Substitutions in a minibinder against a Klebsiella pneumoniae magnesium transporter

Target, the transporter or possibly one domain of it: SVVAAAQLKQLNEFARKLAHSSRRDKWVEKLFKLTEQEIHFVLQQLTGEQLAELILLLSPPRAGHLLYVMDSNALNLGLAYANPRVVEKALRSLNEDELHGVFNMMNPINAERYRERLRWGE

Starting binder, 66 residues: SAREAERAYERVKREALRVLERNRGGLSFEQRQAIYEVVYEAEERYEREQRREKRRGRRGRRRRRR

The target's mostly helical site includes acidic Glu49 and Glu53, hydrophobic Leu56 and Leu57, a loop carrying Asn83, and basic Arg24, Arg85 and Lys89. Each mutant is made from the best binder so far, the incumbent, and compared with it. However plausible, all structures and binding effects here are computed, not measured.

Problem: Binder Leu20 rests against target Glu53, and binder Val39 against target Leu56. How is binding affected by L20A/V39I?

Solution: Very negatively, the prediction says. No reliable pose emerges. Alanine may leave a gap or isoleucine may crowd its neighbor, but their effects cannot be separated.

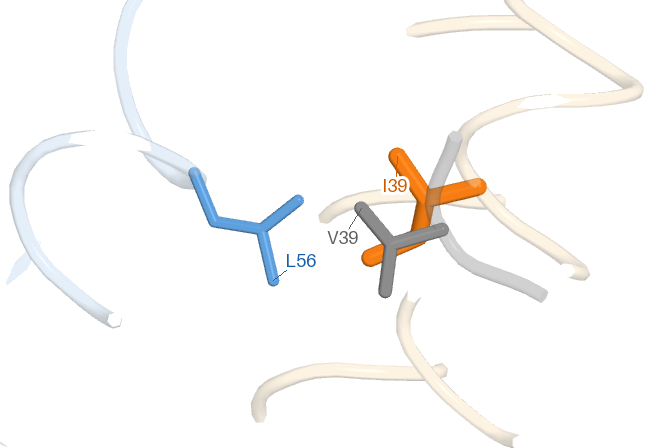
V39I beside target Leu56, with the old side chain gray, the new one orange and target residues blue. The close-ups each come from a single predicted structure, whose polar contacts are dashed; only those that persist from model to model count as bonds in the text.

Problem: Binder Tyr40 lies against target Arg85, Val86 and Lys89, and binder Glu47 forms a salt bridge with that lysine. Does Y40W/E47Y reduce binding?

Solution: Yes, predicted binding falls sharply. The mutant cannot be placed with confidence, perhaps because of the larger ring, the lost charge or both.

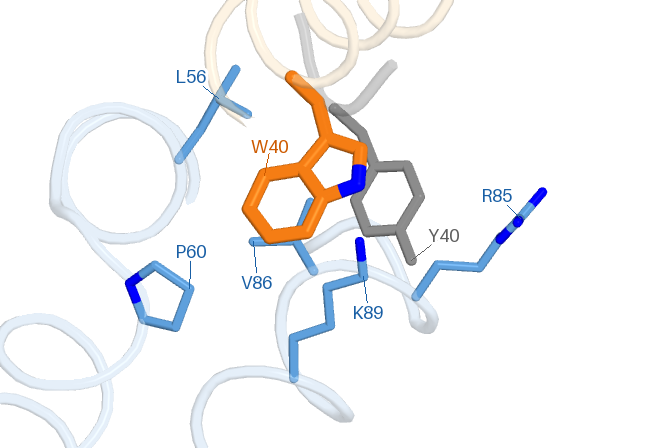
Y40W among target Leu56, Pro60, Arg85, Val86 and Lys89.

Problem: Leu17, in the binder's first helix, touches target Leu57. Does L17F give the target a stronger partner than the incumbent?

Solution: No, a much weaker one is predicted, with no dependable pose. This lone substitution keeps the position hydrophobic, so the ring's size or shape is the likely trouble.

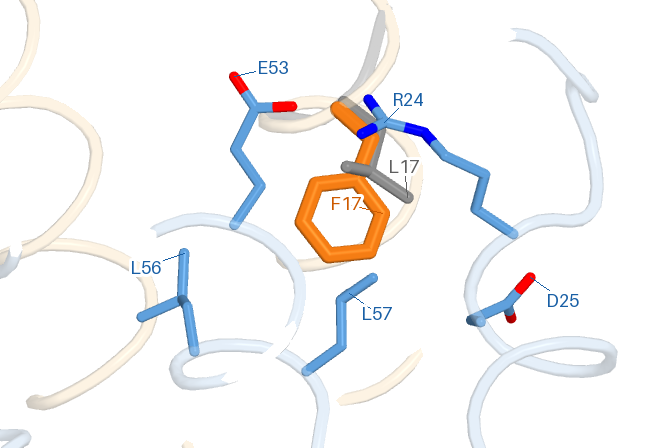
L17F overlaid on the incumbent's pose, near target Arg24, Glu53, Leu56 and Leu57.

Problem: In the binder's second helix, Glu37 and Glu41 pair with target Arg85, and the former also hydrogen-bonds to target Asn83. True or false: E37Y/E41Q strengthens binding.

Solution: False; modelled binding gets far weaker. The complex is uncertain, plausibly because neither new side chain can balance the arginine's charge.

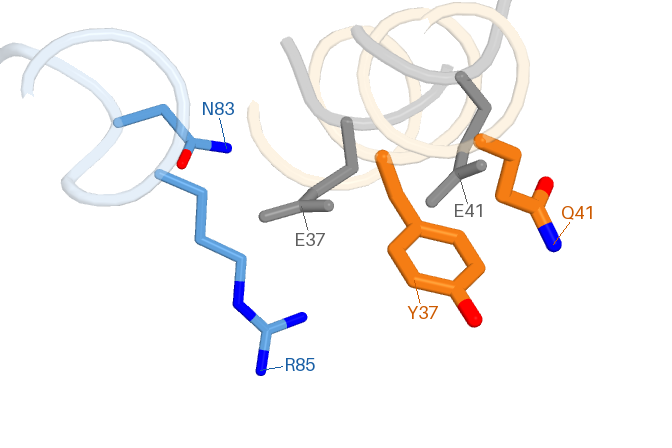
E37Y/E41Q with target Asn83 and Arg85.

Problem: Binder Glu37 engages target Asn83 and Arg85, while binder Glu44 makes a salt bridge with target Lys89. How is binding affected by E37D/E44Y?

Solution: The computed effect is strongly negative, leaving no trustworthy pose. Aspartate keeps its charge and tyrosine has none, making position 44 a suspect, though it is not tested alone.

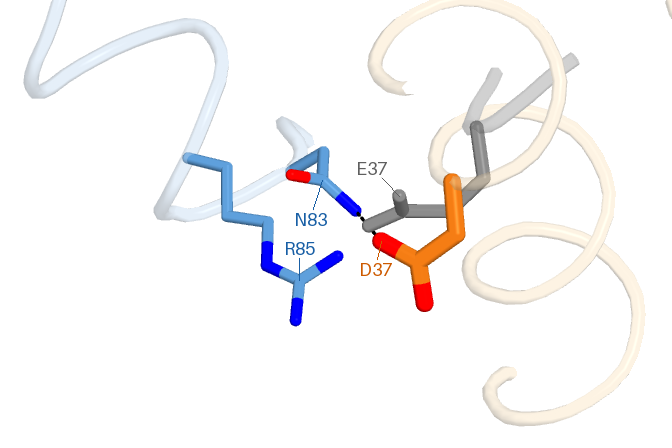
E37D with target Asn83 and Arg85.

Problem: Binder Val39 meets target Leu56, and binder Glu44 pairs with target Lys89. Does V39W/E44F reduce binding?

Solution: Yes, a large reduction is predicted. With no settled pose, crowding by tryptophan and loss of the salt bridge are only possible explanations.

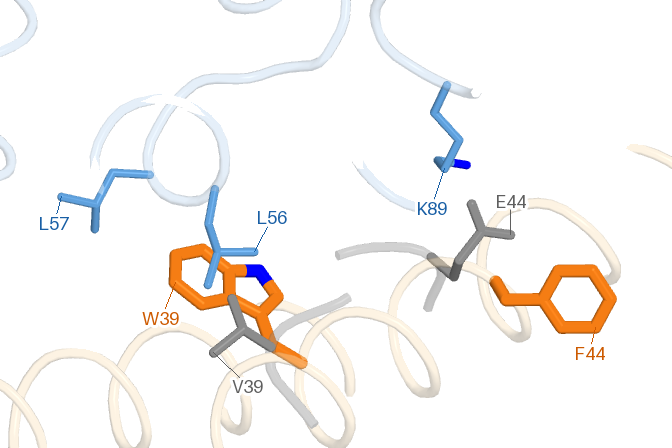
V39W/E44F near target Leu56, Leu57 and Lys89.

Problem: Binder Glu21 and Glu44 form salt bridges with target Arg24 and Lys89, respectively. Could you check whether E21F/E44R makes a stronger partner?

Solution: It is expected to be a far weaker one. Its placement is unreliable, but arginine at 44 would probably repel the lysine that glutamate attracts.

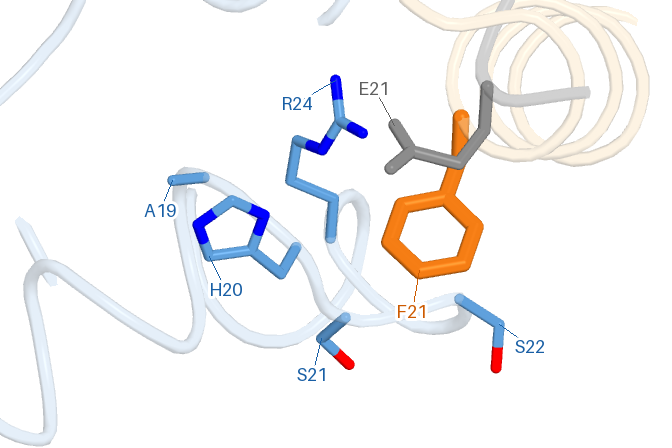
E21F near target Ala19, His20 and Arg24.

Problem: Binder Arg32 pairs with target Glu49, and binder Glu41 with target Arg85. True or false: R32Y/E41Q strengthens binding.

Solution: False; predicted binding is much weaker, and the starting design remains the incumbent. No convincing complex forms, perhaps because each substitution removes a complementary charge.

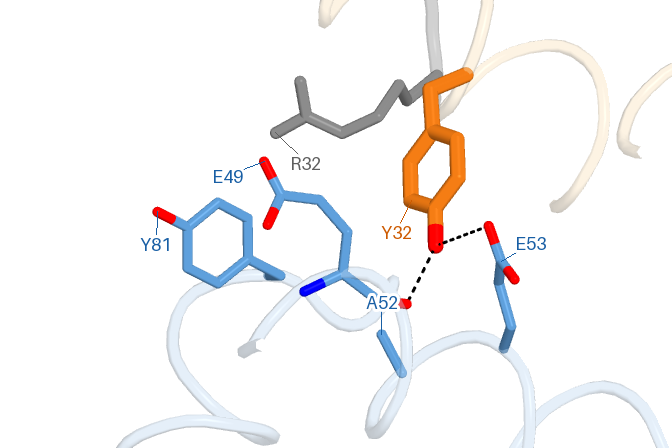
R32Y among target Glu49, Ala52, Glu53 and Tyr81.

Problem: Phe29, early in the binder's second helix, grazes target Ala80 and Tyr81, while binder Glu41 pairs with target Arg85. How is binding affected by F29Y/E41D?

Solution: Positively, by prediction, and this mutant becomes the incumbent. The tyrosine additionally brushes target Ala82 and Pro84, while the shorter acid scarcely reaches the arginine. Elsewhere, binder Lys13 gains a hydrogen bond to the backbone of target Leu57, and binder Glu21 loses its salt bridge. These mixed changes do not clearly explain the gain.

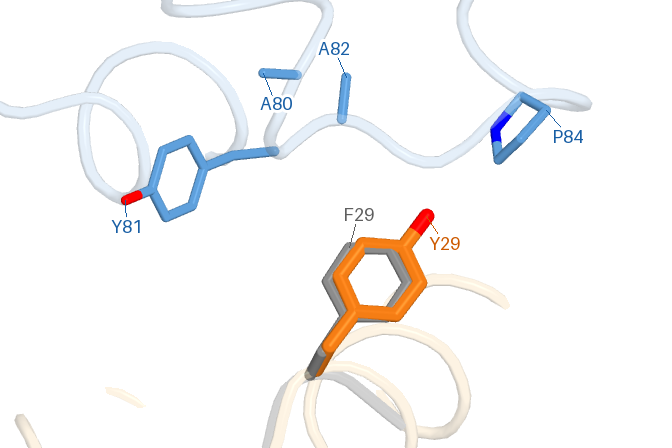
F29Y beside target Ala80, Tyr81, Ala82 and Pro84.

Problem: Binder Lys13, in the first helix, leans on target Leu57 and bonds to its backbone. Does K13I reduce binding?

Solution: Yes, modelled binding drops steeply and the pose becomes uncertain. Isoleucine's short, branched side chain cannot donate a hydrogen bond, which may be why.

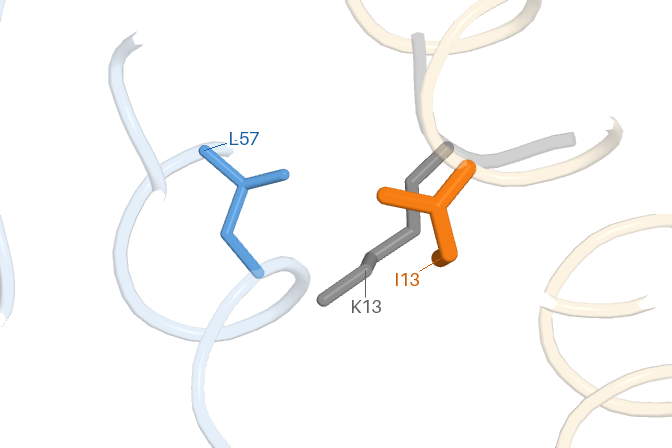
K13I overlaid on the incumbent's pose, beside target Leu57.

Problem: Binder Gln33 hydrogen-bonds to target Asn83 and the backbone of target Tyr81. Binder Tyr36 covers target Ala52, Leu56 and Asn83. Does Q33K/Y36W give the target a stronger partner?

Solution: No, a far weaker one is predicted, without a credible pose. Lysine cannot both donate and accept hydrogen bonds as glutamine's amide does, and tryptophan may be too bulky; either could be responsible.

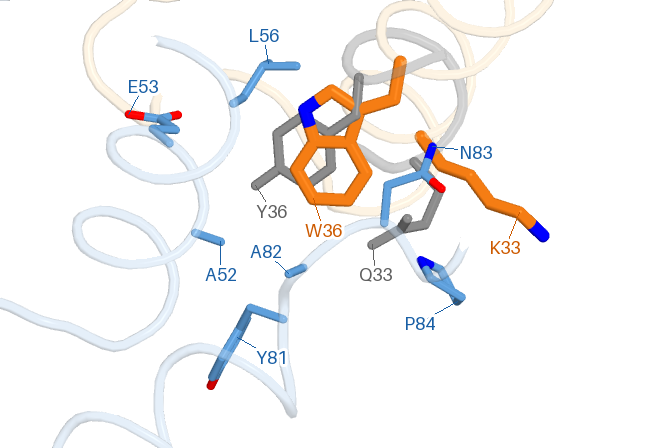
Q33K/Y36W among target Ala52, Leu56, Tyr81 and Asn83.

Problem: Binder Leu20, in the first helix, sits against target Glu53. True or false: L20Y strengthens binding.

Solution: False; computed binding weakens greatly. The mutant has no well-defined placement, suggesting that a long aromatic ring fits poorly where leucine sits.

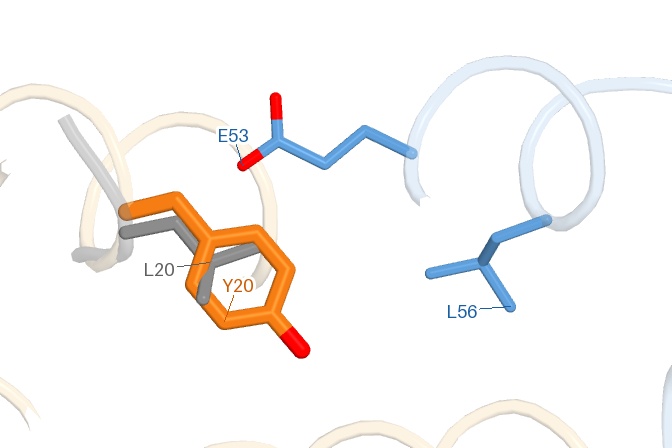
L20Y beside target Glu53 and Leu56.

Problem: Binder Tyr36 contacts target Ala52, Leu56 and Asn83, and binder Glu37 bonds with target Asn83 and Arg85. How is binding affected by Y36D/E37D?

Solution: The predicted effect is positive, and both substitutions are carried forward. Binder Asp36 still touches target Leu56 and Asn83, and binder Asp37 keeps the glutamate's partners. Binder Leu17 now reaches target Leu56, while binder Arg24 trades its salt bridge with target Glu49 for a hydrogen bond to the backbone of target Ala19. Smaller side chains may let the binder settle differently. E37D is evidently acceptable here, adding to the suspicion of E44Y earlier.

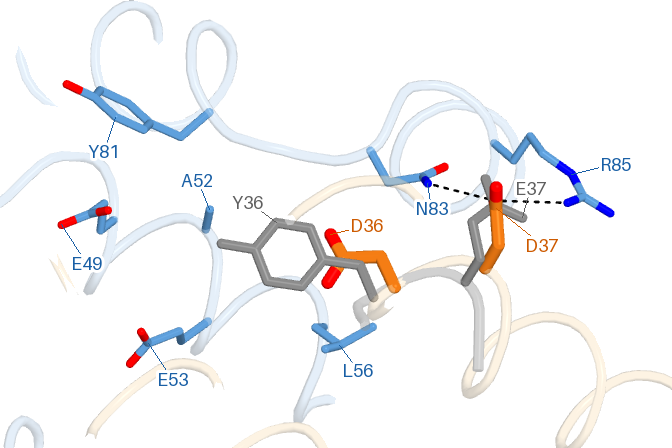
Y36D/E37D among target Ala52, Leu56, Asn83 and Arg85.

Problem: Binder Arg22 has no lasting target contact, while binder Tyr40 lies across target Arg85, Val86 and Lys89. Does R22E/Y40F reduce binding?

Solution: No, predicted binding holds about level, and the incumbent stays. The new glutamate also finds no steady partner, and phenylalanine keeps the ring's contacts, so the hydroxyl seems dispensable.

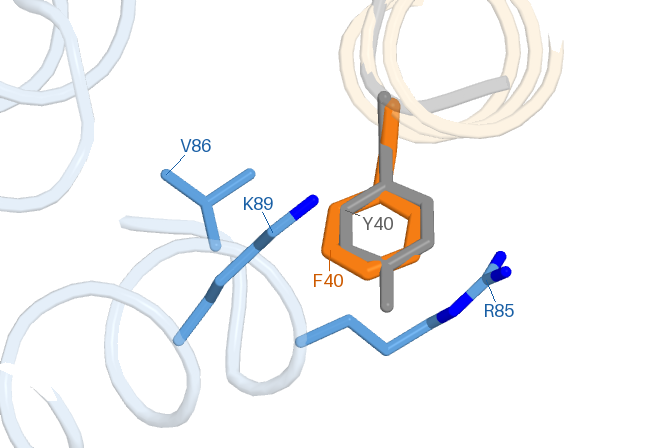
Y40F against target Arg85, Val86 and Lys89.

Problem: Binder Asp36 touches target Leu56 and Asn83. Could you check whether D36E makes a stronger partner than the incumbent?

Solution: Yes, a stronger partner is predicted, and it becomes the incumbent. Glutamate keeps those contacts and adds a hydrogen bond to the backbone of target Asn83. The charge is unchanged, so the extra reach probably explains the gain.

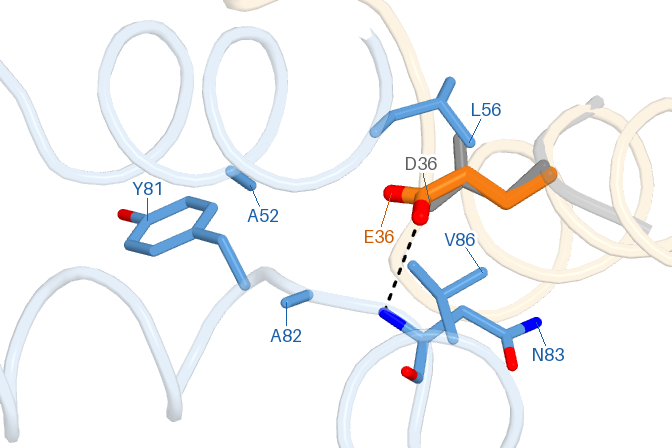
D36E near target Leu56, Ala82, Asn83 and Val86.

Problem: Binder Arg32 forms a salt bridge with target Glu49 and lies against target Tyr81. True or false: R32Q strengthens binding.

Solution: False; modelled binding gets far weaker. Glutamine hardly reaches target Glu49. The hydrogen bond from the backbone of binder Gly25 to that glutamate also goes, as does the one from binder Gln33 to the backbone of target Asn83. Arginine's charge and length appear to steady the surrounding network.

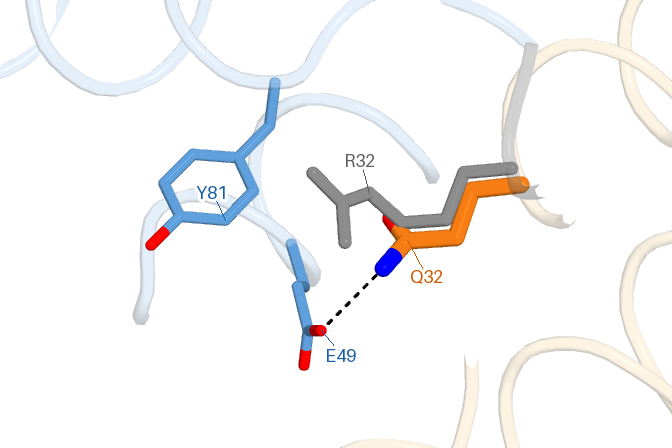
R32Q with target Glu49 and Tyr81.

Problem: Arg24, in the binder's loop, bonds to the target's Ala19 backbone, touches its Glu49 and Gln50, and pairs with its Glu53, though close to the target's own Arg24. Binder Glu47 pairs with target Lys89. How is binding affected by R24V/E47W?

Solution: Very negatively, by prediction, with no secure pose. Losing these polar contacts probably outweighs any relief of repulsion between the arginines.

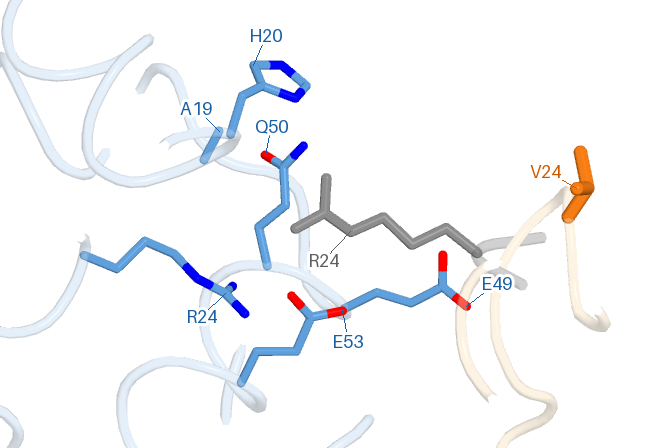
R24V overlaid on the incumbent's pose, near target Ala19, Arg24, Glu49, Gln50 and Glu53.

Problem: Binder Glu21 only skims target Ala19, His20, Arg24 and Glu53, while binder Tyr40 contacts target Arg85, Val86 and Lys89. Does E21Q/Y40V reduce binding?

Solution: No, computed binding is essentially unchanged, so the incumbent is kept. The glutamine hydrogen-bonds to target Arg24 and the backbone of target His20 and Ser21, while the valine misses target Val86. Binder Lys13 and Glu44 gain contacts, but binder Glu43 loses its salt bridge with target Lys89. Gains and losses may cancel.

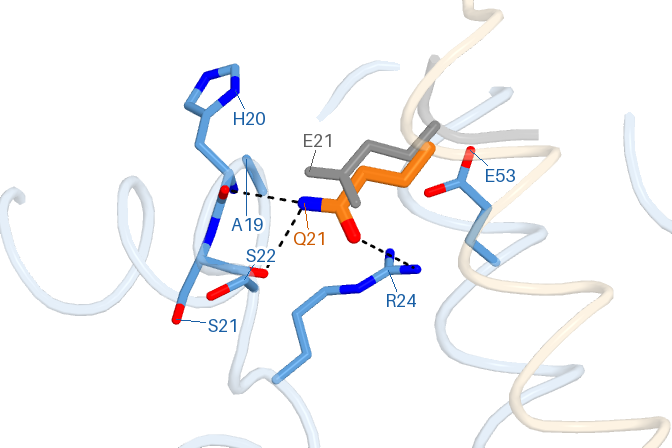
E21Q near target His20, Ser21, Arg24 and Glu53.

The best design carries F29Y/Y36E/E37D/E41D relative to the start. It is predicted to bind far better, with a confidently modelled interface.

Its sequence: SAREAERAYERVKREALRVLERNRGGLSYEQRQAIEDVVYDAEERYEREQRREKRRGRRGRRRRRR

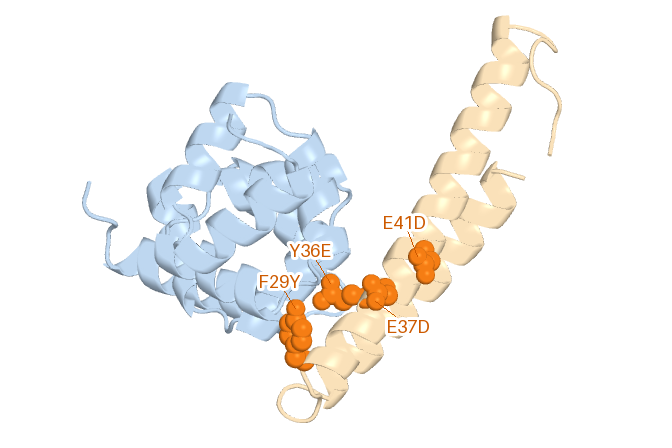
The whole final complex, with the target pale blue, the binder pale orange and side chains that differ from the start as orange spheres.

For this target, the predictions favor acids at binder positions 37, 41, 43, 44 and 47, facing target Arg85 and Lys89, with aspartate sufficient at 37 and 41. Opposite target Glu49 and Glu53 they favor arginine at binder position 32 and, less certainly, 24. The target's Asn83 loop is served by binder Gln33 and Glu36, where glutamate outperforms aspartate.

They also favor modest aliphatic side chains at binder positions 17, 20 and 39, against the target helix bearing Glu53, Leu56 and Leu57, with binder Lys13 bonding to its backbone. Binder position 40 seems to need some nonpolar surface, and accepts phenylalanine or valine in the combinations tried. They argue against aromatic rings at 17 or 20, isoleucine at 13 and glutamine at 32. On the weaker evidence of paired substitutions, they also discourage tryptophan at 36, 39 or 40 and removing the negative charges that face target Arg85 and Lys89.